Substitutions in a minibinder against a 2'-5' RNA ligase

The target is a 2'-5' RNA ligase from Hyphomicrobiales.

Target sequence: MALAINIRADHASAGEIERLWDQVAAFEVEPSMRTLGYRPHFTFAIYDPPAIDEKTAWDAMQAAVVDEPQLRIEFKRIRWFEGSPLVLWVEPTCNEALTRIHSSISAAIDPAHCRPHYRPGTWTPHCTLGTRIADECRGDALAFARSFERRIEVLFDVVDCVAFPPVRIISERKLPS

Starting binder sequence: KMTAQELFEYLLRNSPFGFNTSAFKKELRRRYYEQNGEEHSEEEYDEEVEEVMEENFDELLPI

Backbone model:
Amino acid sequence: MALAINIRADHASAGEIERLWDQVAAFEVEPSMRTLGYRPHFTFAIYDPPAIDEKTAWDAMQAAVVDEPQLRIEFKRIRWFEGSPLVLWVEPTCNEALTRIHSSISAAIDPAHCRPHYRPGTWTPHCTLGTRIADECRGDALAFARSFERRIEVLFDVVDCVAFPPVRIISERKLPS
Amino acid sequence: KMTAQELFEYLLRNSPFGFNTSAFKKELRRRYYEQNGEEHSEEEYDEEVEEVMEENFDELLPI
């Protein structure tokens, strides 16, 4: 069991991403994002108890957003992480606010406690579309990603701390408009 | 000596591979074989590594 601290999408603005989940699910062994049971989001850090407990993670998330409003994020491109399985995600066109929040979290909790991908210098802000792409569908999934040319705008209005797997929301807070 | 599961958890916290599960699995296998040496065949090590990867795969995925 691990802890993630995130900003997640407002339900009303998430529909375009959720439709992309369903399109990507055609390439997956199972519908990964629907099975996850968690809205579109960005993850800033992942910590492992007992070294970093729920209170410590949540306090850092809240401190990092004390002066932050809800984030309106634009996406234009689908990117991927290499490996097996292939992972598809939508890339924010501007990541300044996301990067500011991530830096504040890294200043509050020693990055050595964070899982390596989420540490400063390595972290790539991403909103996941699919994590279970079948190897035989890799070529088709990449073609889909490369051909994607559409602008999507999503409001990210809630920060949270979740336990996973499975995802269970421990604490959450709506950001001001 | 670490079990395959313990080595998985160590690498999860310390490895530079991000979400590259193929690179992660390769390093897990390399370390597990090196730690145990010739006590088992490579096939036996591969089977143990595959089991650990399958049982814990969701921890490697982005959420």

All structures, and the effect of every substitution, are computed predictions rather than measurements.

Per the model, Leu61→Met, in the binder's C-terminal loop, probably enhances recognition of the target. Leucine rests against target Arg132, whereas the unbranched, more flexible methionine settles against Thr131. Binder Pro62 gains contact with target His126, and binder Glu59 exchanges its proximity to the like-charged target Asp48 for a hydrogen bond to the target's Met1 backbone. The benefit may thus come from a better-seated tail. This mutant becomes the working design.

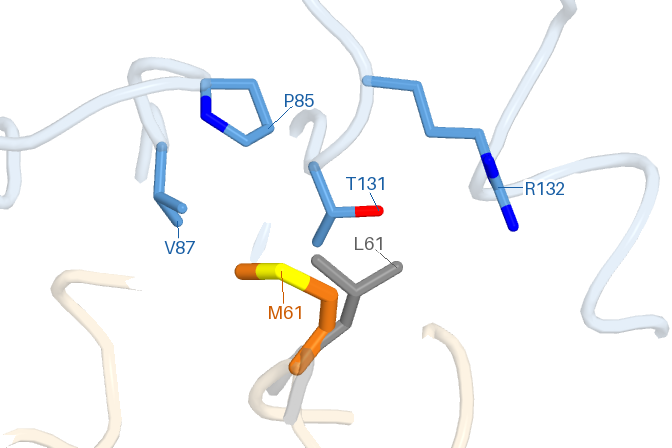
Leu61→Met near target Thr131 and Arg132, with the old side chain in gray, the new one in orange and target residues in blue. Throughout, dashed lines are the polar contacts of just the one model drawn; only those that persist from model to model count as bonds in the text.

Checked in silico, Ser22→Leu in helix 2 looks like a wash. Serine here only grazes target Gly83 and Ser84, while leucine lies against Ser84 and forms a backbone-to-backbone hydrogen bond with it. The closer contact with this target loop brings no evident advantage, and Ser22 stays.

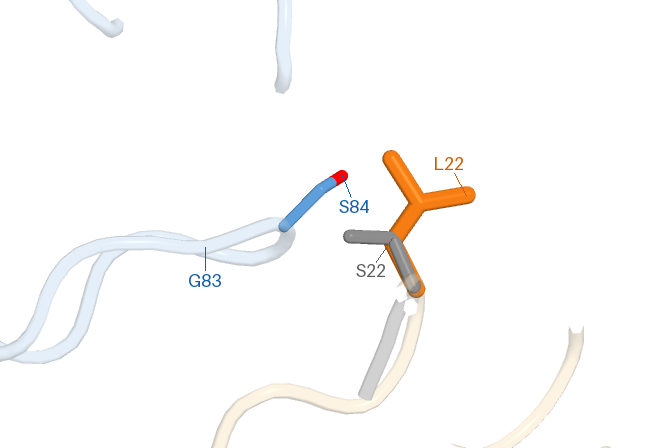
Ser22→Leu beside target Gly83 and Ser84.

There is reason to expect that Ser15→Pro and Glu59→Ala together weaken binding. Ser15, in the loop after helix 1, only brushes target Pro116, while Glu59 in helix 3 hydrogen-bonds with target Met1 and Arg115 and touches Pro165. The mutant cannot be placed reliably on the target. Proline may distort the loop, or alanine may give up useful contacts, but their effects cannot be separated. Neither is kept.

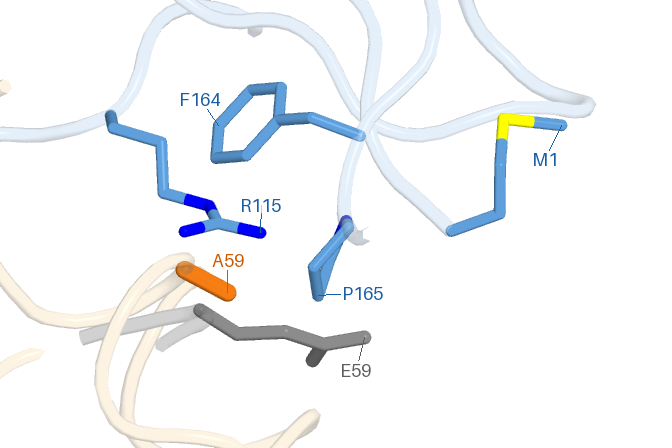
The Glu59→Ala site with target Met1, Arg115, Phe164 and Pro165.

According to the structural model, Ile63→Ala at the binder's C-terminus leaves binding essentially unaffected. Alanine loses isoleucine's contact with target Phe164 but meets Met33, and its backbone bonds to target Thr128 as well as His41. Elsewhere, gains and losses are mixed, with binder Glu59 again near target Asp48. These changes may roughly cancel, and the working design is unchanged.

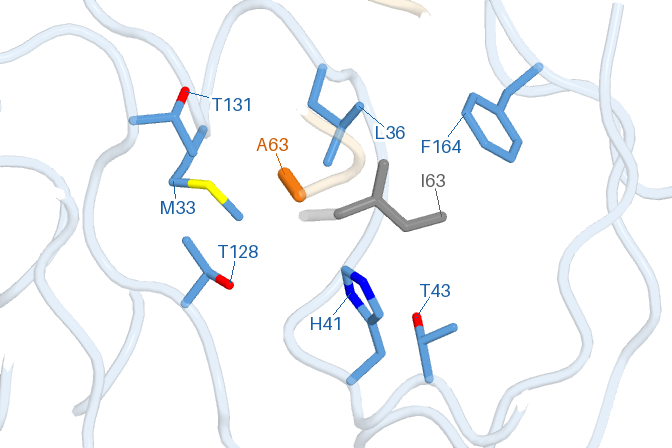
Ile63→Ala among target Met33, His41, Thr128 and Phe164.

For Pro62→Ala, in the same terminal loop, the predicted effect on binding is neutral. Proline's contact with target His126 gives way to an alanine contact with target Tyr118, suggesting that either small nonpolar residue can find an aromatic partner here. Pro62 remains.

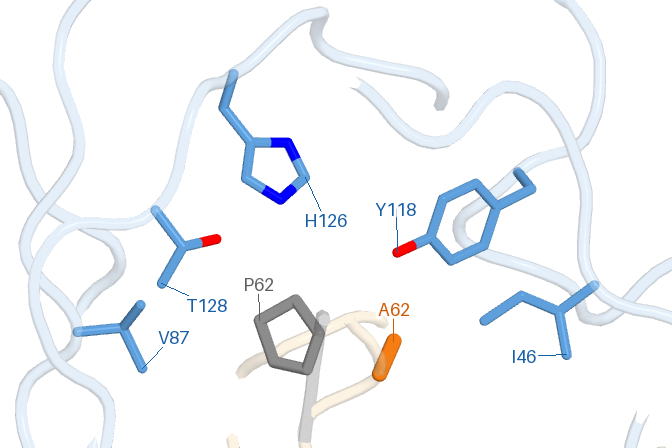
Pro62→Ala with target Val87, Tyr118 and His126.

Per the model, Phe19→Gly, in the loop between helices 1 and 2, probably impairs recognition severely. The phenyl ring nestles among target Phe81, His117, Tyr118 and His126, and without it no dependable binding arrangement emerges. Glycine removes aromatic packing and frees the backbone, which may leave this version of the loop with too little to hold it in place. The substitution is not adopted.

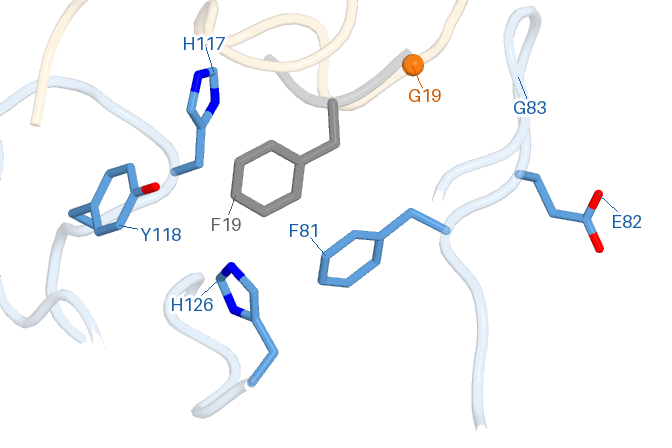
Phe19→Gly laid onto the earlier design's pose, with target Phe81, His117, Tyr118 and His126.

Checked in silico, Pro16→Asn in that same loop looks like an upgrade. Proline has no persistent partner on the target, whereas asparagine lies against target Pro116 and His117, although binder Pro62 loses contact with target His126. Releasing proline's backbone constraint plausibly lets the loop follow the target surface more closely. Asn16 joins Met61 in the working design.

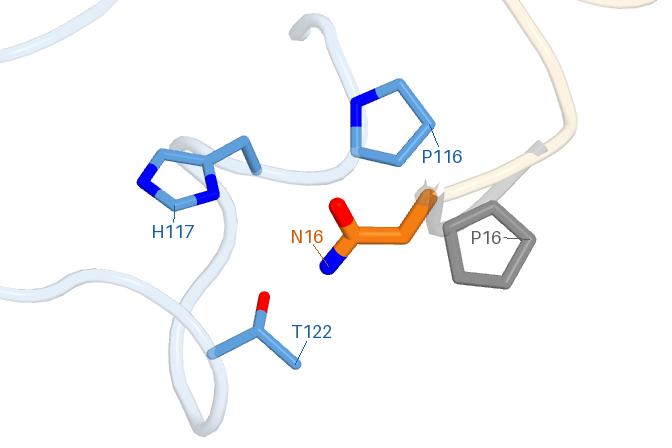
Pro16→Asn next to target Pro116, His117 and Thr122.

There is reason to expect that Asn14→Trp, at the end of helix 1, makes binding weaker. Asparagine skims target Pro116, and the much larger tryptophan merely skims Ala112 and Pro116. The indole apparently finds no pocket, though such faint contacts do not explain the decline. Asn14 is retained.

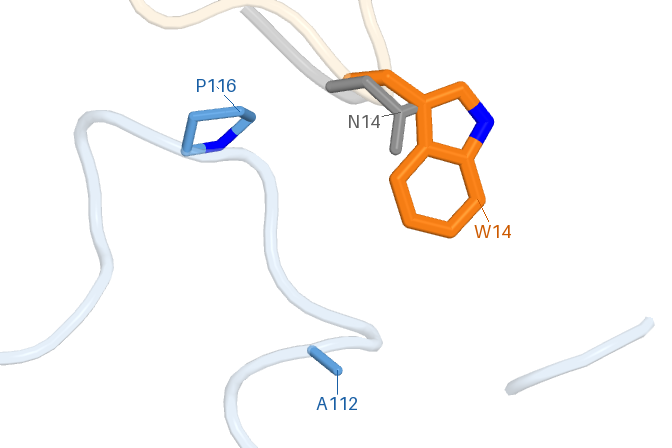
Asn14→Trp near target Ala112 and Pro116.

According to the structural model, Asp58→Tyr in helix 3 greatly decreases binding. Aspartate forms a salt bridge with target Arg132 and touches Pro165. Tyrosine keeps the latter contact, reaches target Phe164 and bonds through its backbone to Arg115, but cannot supply the charge. Binder Glu54 pairs with Arg132 instead, while binder Arg13 loses its hold on target Asp48 and Arg119. The cost may therefore reflect a wider shift of the interface as well as the lost ion pair. Asp58 stays.

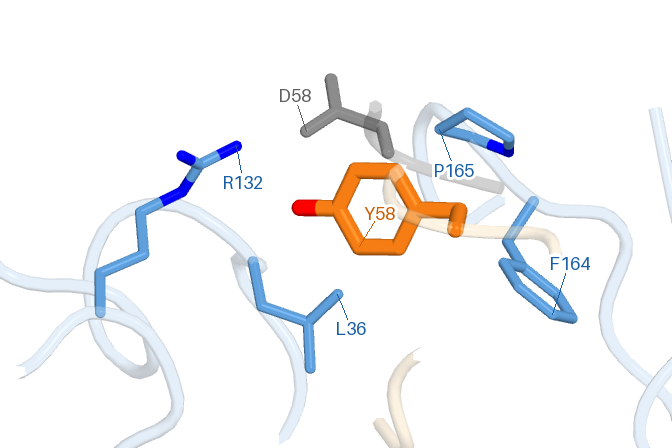
Asp58→Tyr with target Leu36, Arg132, Phe164 and Pro165.

For Phe19→Leu combined with Asn20→Trp, both in the loop before helix 2, the predicted effect on binding is strongly unfavorable. Phe19 occupies the target's aromatic patch, while Asn20 lies along target Gly83 and Ser84 and hydrogen-bonds to the Ser84 backbone. The mutant's position on the target is too uncertain to assign new contacts. Loss of the phenyl ring or crowding by tryptophan could be responsible, and both substitutions are discarded.

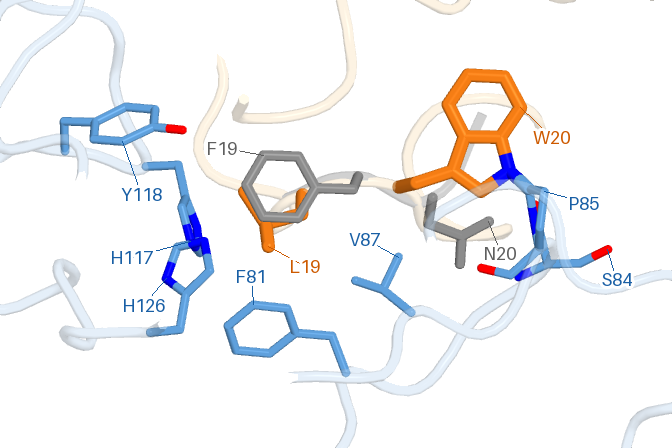
Phe19→Leu and Asn20→Trp with target Phe81, Ser84, His117, Tyr118 and His126.

Per the model, Phe19→Gly, now made in the design carrying Asn16, probably enhances recognition. The ring's packing is replaced by only glancing contacts with target Phe81, Glu82, Val87 and His117. However, binder Asn16 gains a hydrogen bond to target Thr122, binder Asn20 meets target Glu82, and binder Pro62 trades target Thr131 for Phe81. This mutant differs from the earlier Gly19 mutant only at position 16, so the reversal depends on that residue. Glycine's flexibility may help once asparagine is there to anchor the loop. Gly19 is carried forward.

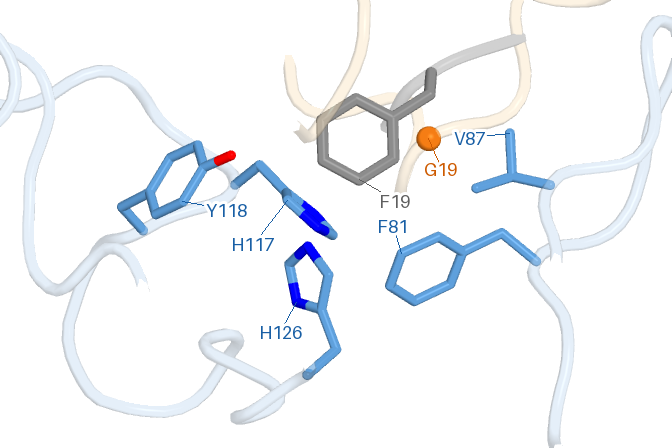
Phe19→Gly with target Phe81, Val87, His117, Tyr118 and His126.

Checked in silico, Ser22→Gln looks like a downgrade. In the working design, this helix 2 serine now hydrogen-bonds to the backbone of target Ser84 through both its hydroxyl and its own backbone. Glutamine keeps the backbone bond and the packing but loses the side-chain bond, and binder Asn16 switches its hydrogen bond from target Thr122 to His117. Serine's short reach seems to suit this geometry; leucine may have been tolerated earlier because the hydroxyl was not then engaged. Ser22 is kept.

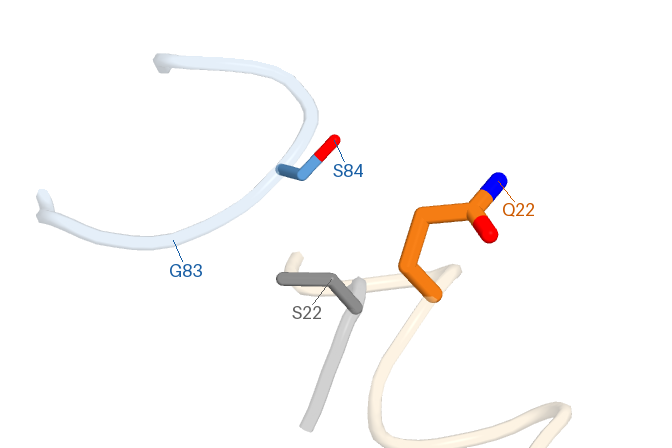
Ser22→Gln beside target Gly83 and Ser84.

There is reason to expect that Arg13→Met in helix 1 makes binding weaker. Both residues hydrogen-bond through their backbone to target Arg119, but arginine lies against target Asp48, whereas methionine turns to His113 and Arg115. A positive side chain probably complements the acidic Asp48 in a way that this new packing cannot replace. Arg13 remains.

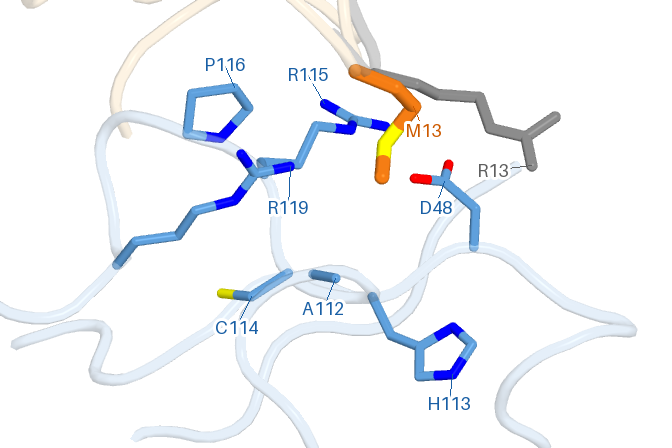
Arg13→Met among target Asp48, His113, Arg115 and Arg119.

According to the structural model, Leu12→Ile, also in helix 1, leaves binding about the same. Either isomer rests against target Arg115, so the position of the branch seems to matter little. The working design keeps Leu12.

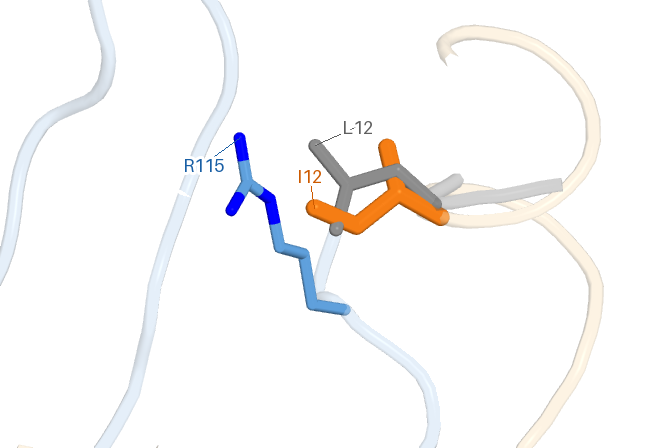
Leu12→Ile against target Arg115.

For Ser15→Val together with Ile63→Phe, the predicted effect on binding is favorable. In the loop after helix 1, valine, like serine, only grazes target Pro116. At the C-terminus, phenylalanine preserves isoleucine's contacts with target Leu36 and Phe164 and extends the packing to Ala4, Tyr38, His41, Thr43, Val162 and Val167. Its backbone bonds to target Tyr118 and Thr128 as well as His41, while binder Pro62 gives up its bond to Thr128. An aromatic ring filling this largely hydrophobic pocket is a plausible explanation, but neither substitution is tested alone, so the gain belongs to the pair. Both enter the working design.

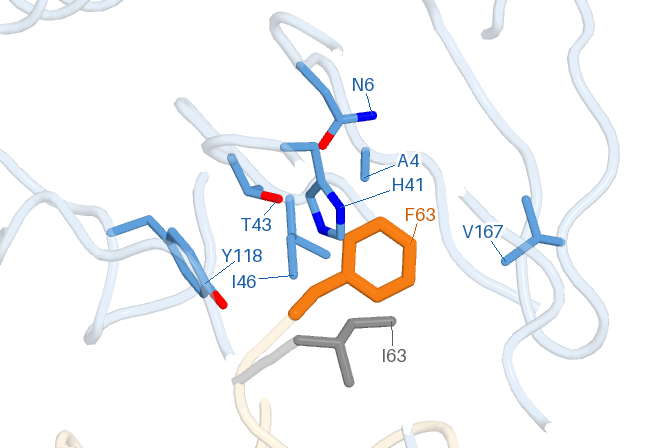
Ile63→Phe among target Ala4, His41, Thr43, Tyr118 and Val167.

Per the model, Lys26→Glu in helix 2 probably leaves recognition intact. Neither residue makes lasting contact with the target, which may be why reversing the charge has little effect. Lys26 is retained.

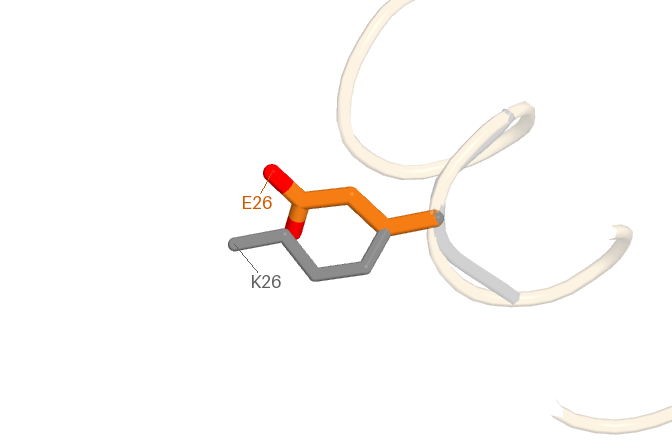
Lys26→Glu, with no target residue close enough to be drawn.

The best design carries Ser15→Val, Pro16→Asn, Phe19→Gly, Leu61→Met and Ile63→Phe. It is predicted to bind far better than the starting design, and its interface is modelled with confidence.

Final binder sequence: KMTAQELFEYLLRNVNFGGNTSAFKKELRRRYYEQNGEEHSEEEYDEEVEEVMEENFDELMPF

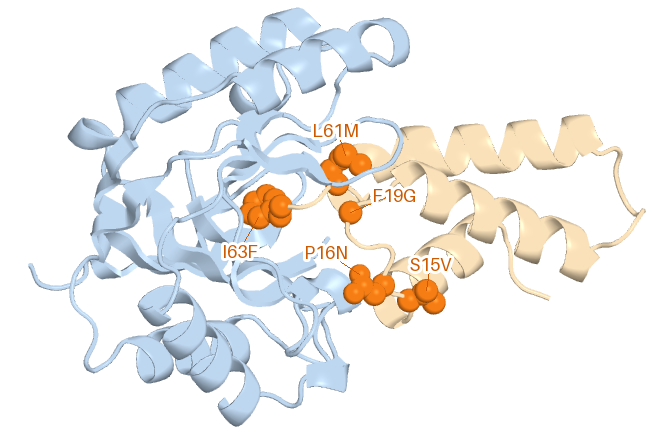
The whole final complex, with the target in pale blue, the binder in pale orange and side chains that differ from the start as orange spheres.

Against this target, the predictions favor a binder with a nonpolar C-terminal tail. Methionine at position 61 lies against target Thr131, a small residue suffices at 62, and phenylalanine at 63, tested only alongside Val15, fills the pocket lined by target Leu36, Tyr38, Val162 and Phe164 while its backbone makes hydrogen bonds. On the helices they favor complementary charges, with binder Arg13 facing target Asp48 and binder Asp58 facing target Arg132. Further modelled support comes from leucine or isoleucine at 12 and glutamate at 59, both against target Arg115, and from binder Phe57 against target Pro85 and Arg132.

Around the binder's first loop, the predictions favor short polar side chains: Asn16 toward target Thr122, and Asn20 and Ser22 along the target loop from Glu82 to Ser84. Position 19 depends on its context, with phenylalanine preferred when 16 is proline and glycine preferred when 16 is asparagine. The predictions argue against removing the charge at 13 or 58, placing tryptophan at 14 or glutamine at 22, and pairing Pro15 with Ala59, Leu19 with Trp20, or Pro16 with Gly19.